The target was a helix-turn-helix protein from Roseibium alexandrii.

Target sequence: MASSPQHKRDADYTKRKRQEAGRYVRRLRIENDLTQVKLAEAVGIKYYTFITQIESGKGRVPPEGLRDWAIALKVDPVEFAWNMLSFYDPETYDVLKIDRLSKKERVNATGRKEE

Starting minibinder sequence: FLEKMTLAQLKNVYDDLSANHGRAKVEAEIAKRSEHPELYATQEDVDILGEMVAETGAAVIAKAKEEQ

The two are predicted to dock like this:
């Protein structure tokens, strides 16, 4: 039971993030001229409706096939994995990415010229 | 996102979704008589595809007016 606003917002936040993931996948699929049927075939999924569900936010990209999805959508697998983490496990994403990027960003933000 | 596509891209997306929507309707009917309904599109899938078709159709109309 969500007894605090944080826990209640976590559920709504999760739904919103899944919808963002769906739009990201749909954009990439369309940019690559893939139908839902062709994407399903490329990632070894039997039913095109699984792609429909992912793109609506009601389903998610399966974690066990991330590399195949990245290849099919012509995205760097590491970049795709980071995006999938950001959508489906945002708390882990925030811990891992912000700490590393914050160190790099803090150096740049202190007025040092890049390059 | 749909606003940034060309008219040709939007029409292709619409056509692909329309085909899937029609197929999903047939599959949902087949599932009613199947011992393995989990192998076919559900009514929820039909409804989702219908919404995607409507959304994309509206975007096609809007883009066509913008380009006139």
């Amino acid at each position: 039971m969500a007894s605090s606003p944080q826990h209640k917002r976590d559920a709504d936040y999760t739904k919103r993030k899944r919808q963002e993931a769906g739009r990201y996948v749909r954009r990439l699929r369309i940019e690559n001229d893939l139908t839902q049927v062709k994407l399903a075939e490329a990632v070894g999924i039997k039913y095109y409706t699984f792609i429909t569900q992912i793109e609506s936010g009601k389903g998610r990209v399966p974690p066990e096939g991330l590399r195949d999805w990245a290849i099919a959508l012509k995205v760097d697998p590491v970049e795709f994995a980071w995006n999938m983490l950001s959508f489906y496990d945002p708390e882990t994403y925030d811990v891992l990415k912000i700490d590393r990027l914050s160190k790099k960003e803090r150096v740049n933000a202190t007025g040092r010229k890049e390059e | 996102f749909l606003e940034k596509m060309t008219l040709a891209q939007l029409k292709n997306v619409y056509d692909d979704l329309s085909a899937n929507h029609g197929r999903a309707k047939v599959e949902a009917e087949i599932a009613k008589r199947s011992e393995h309904p989990e192998l076919y599109a559900t009514q929820e899938d039909v409804d989702i595809l219908g919404e995607m078709v409507a959304e994309t159709g509206a975007a096609v109309i809007a883009k066509a007016k913008e380009e006139q």

All structures and binding outcomes described here were predicted by computer, and none was measured experimentally.

Should methionine 5 to phenylalanine, leucine 39 to histidine and glutamate 44 to aspartate be adopted in the binder, the prediction ran, the target would be held more weakly. Positions 5 and 39 lay in loops, and 44 in the second helix. Neither design could be placed reliably on the target, so no contacts explained the loss. The starting design remained the current lead.

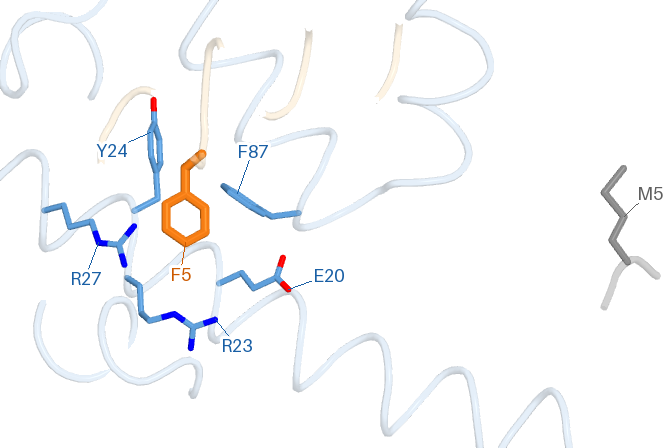
Methionine 5 to phenylalanine, with the earlier binder overlaid on the variant's pose: old side chain gray, new one orange, and target residues, including Arg23, Tyr24 and Arg27, blue. Only one of the repeated predictions is pictured each time, with dashes for its possible hydrogen bonds; a bond that most other predictions lack is treated as absent in the text.

Given phenylalanine 1 to tyrosine, valine 13 to isoleucine and alanine 24 to glycine, the binder was predicted to bind less readily. Its placement stayed uncertain. Glycine may have loosened the first helix, but its effect could not be separated from the other replacements.

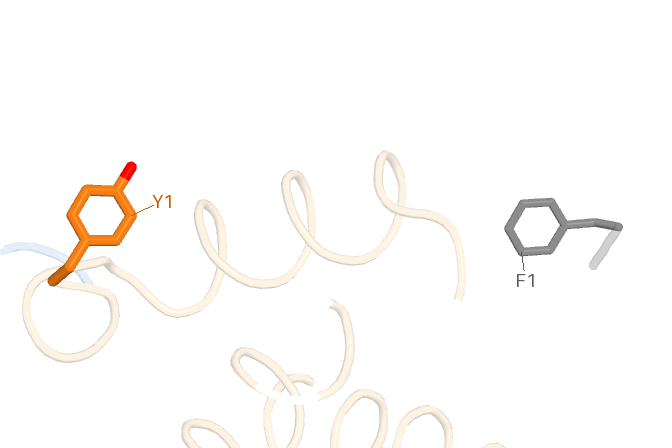
Phenylalanine 1 to tyrosine in overlaid binders, with no target residue close enough to draw.

Introduced alone, leucine 39 to histidine was a setback for predicted binding. It made a hydrophobic loop residue more polar, though without a dependable complex the cost could not be traced to any contact.

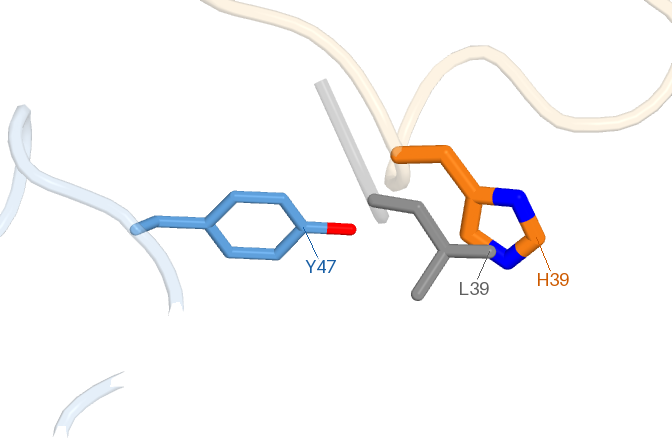
Leucine 39 to histidine, beside target Tyr47.

Carrying methionine 5 to phenylalanine and leucine 39 to histidine, the modelled complex appeared less stable than the current lead's. The geometry was again unresolved. Because His39 had been unfavorable by itself, this variant said little about Phe5.

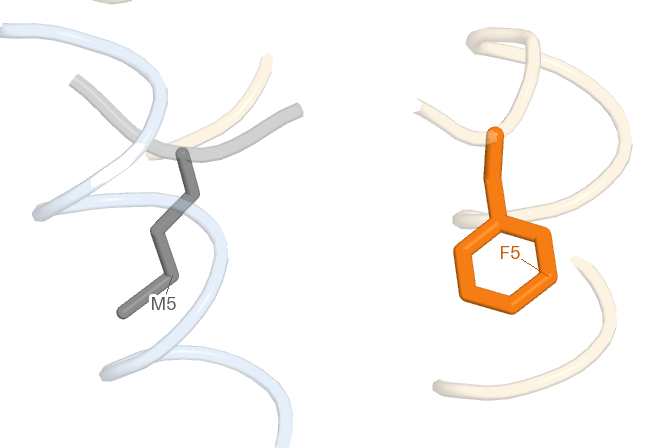
Methionine 5 to phenylalanine in overlaid binders, with no target residue in drawing range.

In the valine 13 to glutamate variant, the binder's computed hold on the target was weaker. The replacement added a negative charge to the first helix, but no trustworthy arrangement showed whether that charge had a partner.

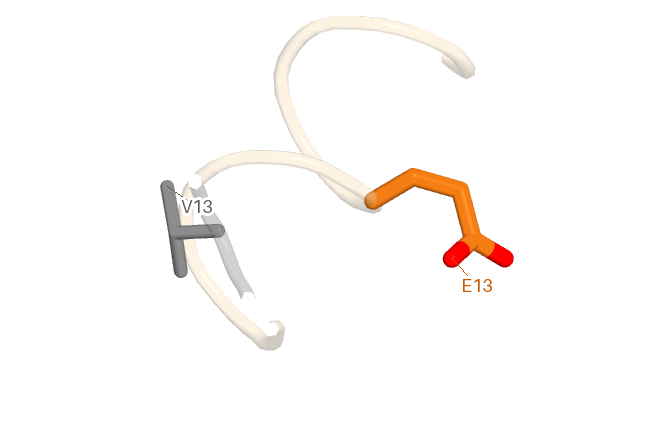
Valine 13 to glutamate in overlaid binders, with no target residue near enough to show.

For predicted binding, lysine 4 to glutamate was essentially inconsequential. Reversing this charge in the opening loop did not settle the binder onto a site, and the starting design was kept.

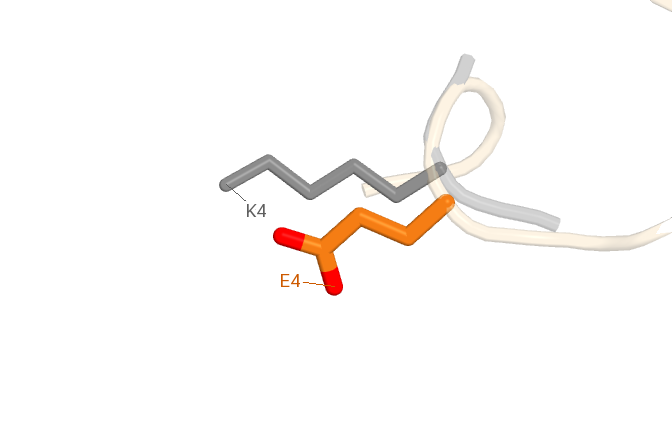
Lysine 4 to glutamate, with no target residue in drawing range.

Were leucine 2 to glutamate and glutamate 55 to glycine adopted, the target was expected to be held more weakly. The opening loop lost a hydrophobic side chain and the second helix gained a flexible residue. Either might have mattered, and there were no reliable contacts to decide between them.

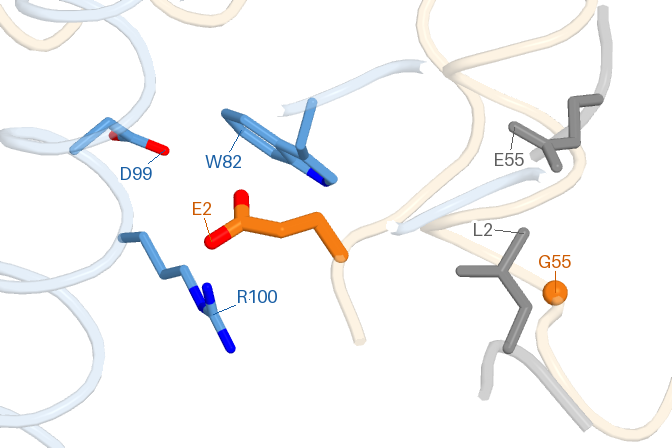
Leucine 2 to glutamate and glutamate 55 to glycine in overlaid binders, with target Trp82, Asp99 and Arg100.

With lysine 4 to glutamate, methionine 5 to phenylalanine and glutamate 44 to aspartate, the binder was predicted to bind far more readily, and a well-defined complex emerged. Binder Phe5 rested against target Arg27, Ile30 and Glu31, where an aromatic ring could cover both the isoleucine and the nonpolar stems of its charged neighbors. Binder Glu4 formed a salt bridge with target Arg27, although it also lay near the like charge of Glu31. Binder Asp44 made a hydrogen bond to target Gln53 and a salt bridge with Lys58.

Each replacement had appeared earlier without benefit, which suggested that they worked in combination or that His39 had masked their value. This variant became the current lead.

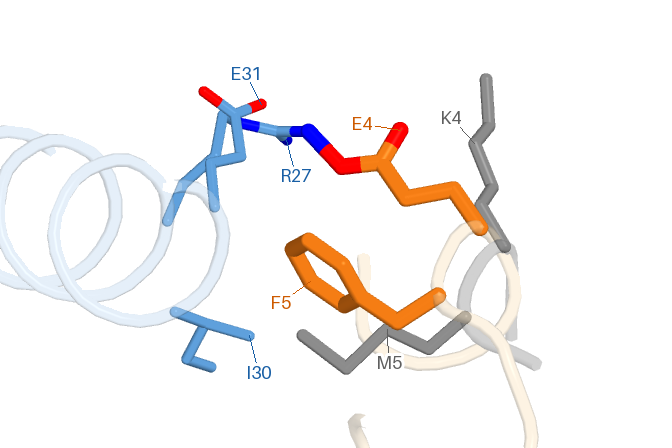
Methionine 5 to phenylalanine and lysine 4 to glutamate, with target Arg27, Ile30 and Glu31.

Introduced together, phenylalanine 1 to methionine, phenylalanine 5 to methionine and aspartate 44 to glutamate were a major setback for predicted binding. Binder Phe1 had lain against target Arg23, Arg26 and Arg27, next to the patch covered by Phe5, while Asp44 had engaged target Gln53 and Lys58. The variant had no clear placement. Losing the flat rings or lengthening the acid could each have contributed.

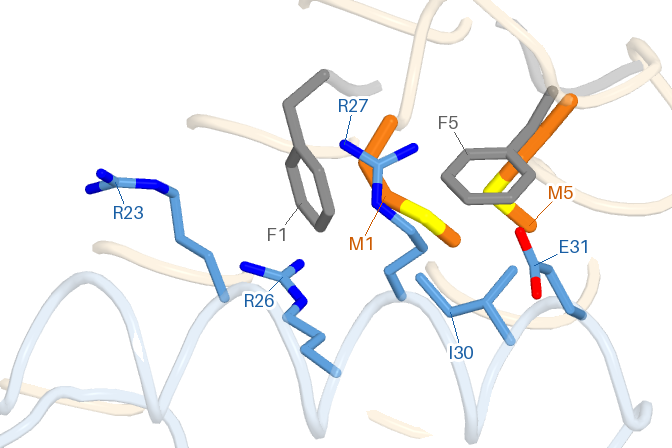
Phenylalanines 1 and 5 to methionine, overlaid on the earlier pose, with target Arg23, Arg26, Arg27, Ile30 and Glu31.

Carrying alanine 8 to glutamate and alanine 28 to valine, the modelled complex appeared more stable than the current lead's. Both positions lay in the binder's first helix, and neither touched the target consistently before or after, so contacts did not account for the gain. Both replacements were carried forward.

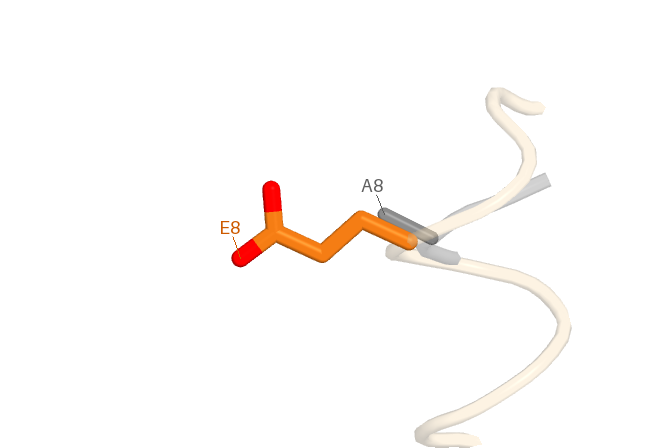
Alanine 8 to glutamate, with no target residue close enough to draw.

In the phenylalanine 5 to methionine variant, the binder's predicted hold was far weaker. Removing only the ring that had covered target Arg27, Ile30 and Glu31 was enough to leave the complex ill-defined. This isolated binder Phe5 as important in the current lead. Methionine is also hydrophobic, so the ring's breadth and rigidity probably made the difference.

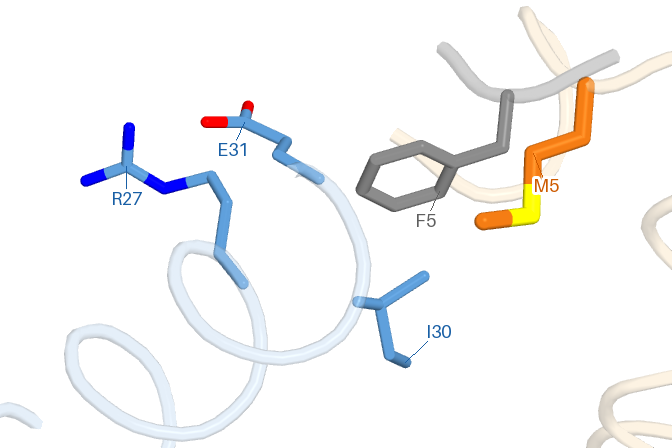
Phenylalanine 5 to methionine, with target Arg27, Ile30 and Glu31.

For computed binding, the combination of phenylalanine 1 to leucine, glutamate 4 to aspartate and glutamate 27 to valine was very harmful. In the current lead, binder Phe1 lay against target Arg26 and Arg27, and binder Glu27 hydrogen-bonded to target Tyr48. Binder Glu4 sat near target Glu31 and no longer showed its salt bridge. The variant could not be positioned with confidence. Loss of the Phe1 ring was again a plausible cause, but it had not been tested alone.

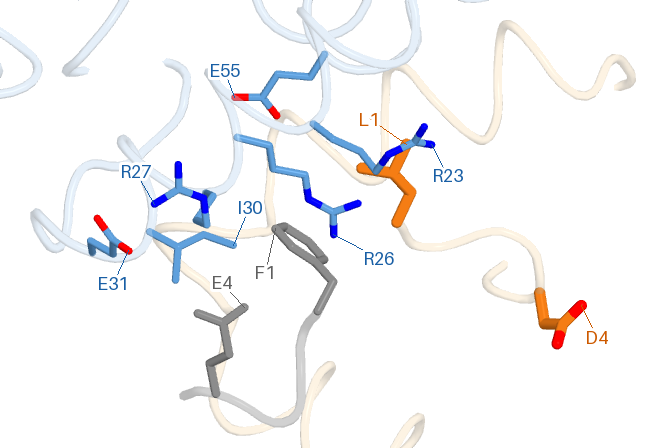
Phenylalanine 1 to leucine and glutamate 4 to aspartate, overlaid on the earlier pose, with target residues including Arg26, Arg27 and Glu31.

Should aspartate 16 to arginine and methionine 52 to isoleucine be adopted, the target would be held much more weakly, according to the prediction. Binder Asp16, in the first helix, had formed a salt bridge with target Arg29, touched Thr35 and hydrogen-bonded to the backbone of Gln36. Binder Met52, in the second, had nestled against target Arg26, Glu55 and Ser56. No dependable complex remained. The new arginine may have repelled target Arg29, and the branched isoleucine may have fitted poorly.

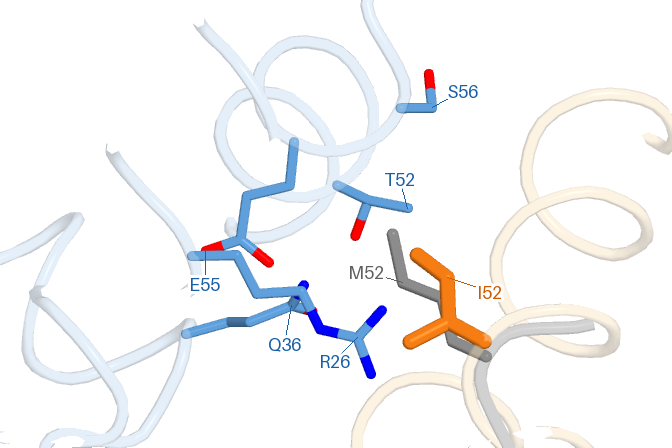
Methionine 52 to isoleucine, overlaid on the earlier pose, with target residues including Arg26, Glu55 and Ser56.

Given only methionine 52 to tryptophan, the binder was predicted to bind far less readily. Its packing against target Arg26, Glu55 and Ser56 gave way to an uncertain placement. A site suited to a slender, flexible side chain would explain this result and agree with the isoleucine variant. Met52 was retained.

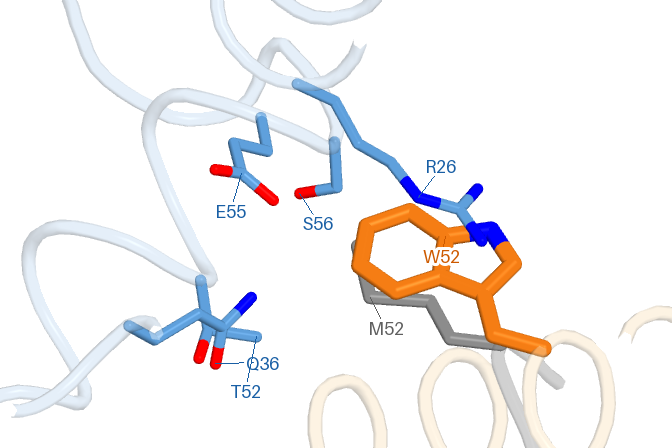
Methionine 52 to tryptophan, with target Arg26, Gln36, Thr52, Glu55 and Ser56.

Introduced as a pair, leucine 2 to serine and glutamate 27 to aspartate were roughly neutral for predicted binding. Binder Leu2 had only grazed target Ile30, and Glu27 had hydrogen-bonded to target Tyr48; neither shorter residue kept a steady contact. Elsewhere, binder Phe1 traded target Arg27 for Ile30, and binder Met52 lost target Arg26. Meanwhile binder Glu4 settled against target Arg27, and binder Asn20 gained a backbone hydrogen bond with target Tyr48. These gains may have offset the losses, and the current lead stayed as it was.

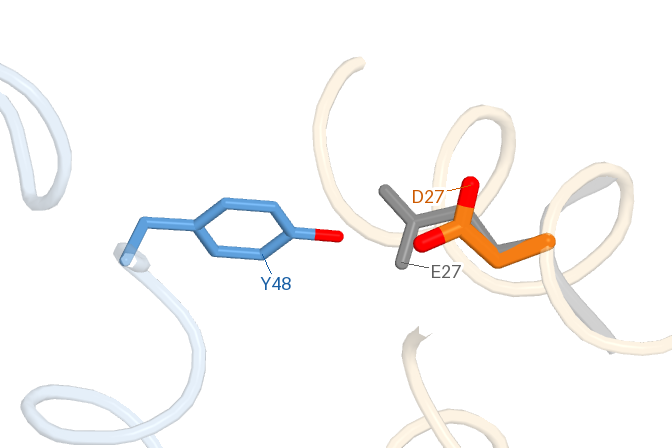
Glutamate 27 to aspartate, beside target Tyr48.

Carrying valine 13 to glutamate, the modelled complex appeared far more stable than the current lead's. The valine had simply rested against target Ile30. Glutamate kept that contact and added salt bridges with target Arg26 and Arg29. These apparently outweighed the nearby negative charge of target Glu55, as well as lost packing between binder Phe5 and target Glu31 and between binder Met52 and target Glu55. The replacement was kept.

The same change had been unfavorable in the starting design. A likely reading was that the charge paid off only once the rest of the binder held it opposite the arginines.

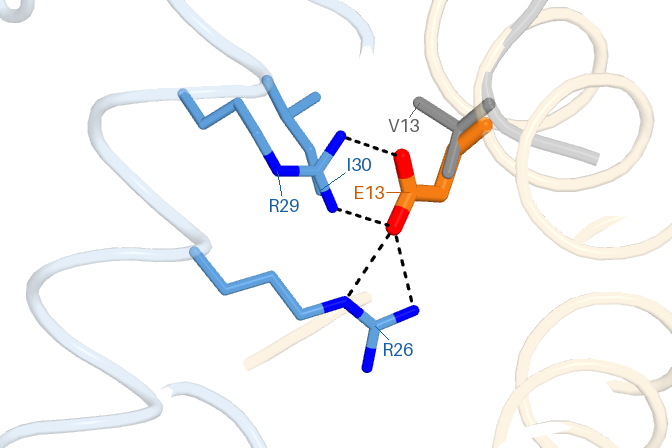
Valine 13 to glutamate, with target Arg26, Arg29 and Ile30.

That variant was the best overall, with a confidently modelled interface and far better predicted binding than the start. Its new residues were Glu4, Phe5, Glu8, Glu13, Val28 and Asp44.

Final sequence: FLEEFTLEQLKNEYDDLSANHGRAKVEVEIAKRSEHPELYATQDDVDILGEMVAETGAAVIAKAKEEQ

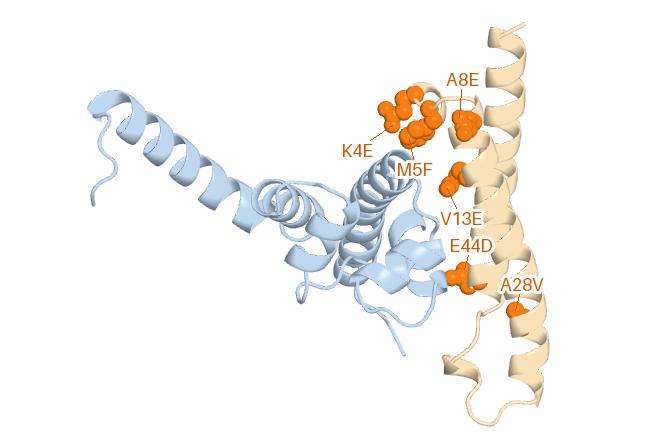
The whole final complex, with the target pale blue, the binder pale orange and side chains differing from the start as orange spheres.

Against this target, the predictions favored aromatic rings in the binder's opening loop and acids facing the target's basic residues. The clearest evidence supported phenylalanine at binder position 5, against target Arg27 and Ile30; glutamate at 13, reaching target Arg26 and Arg29 once the binder was seated; and flexible methionine at 52, against target Arg26. Support for binder Phe1, for Asp16 opposite target Arg29 and for Asp44 opposite target Gln53 and Lys58 came only from contacts and combined replacements.

Other binder residues completed the modelled interface. Asn20, Arg23, Ala24 and Glu27 gathered around target Tyr48, and hydrophobic Leu39 met target Tyr47. In the second helix, Asp45 hydrogen-bonded to target Gln53, Ile48 and Leu49 covered target Thr52, and Glu55 and Thr56 made polar contacts with target Arg26.

The predictions disfavored methionine at binder position 5, bulky tryptophan at 52 and, in the starting design, histidine at 39. Less directly, they argued against losing the ring at 1, placing a positive charge at 16, branching the side chain at 52 or putting glycine into the helices.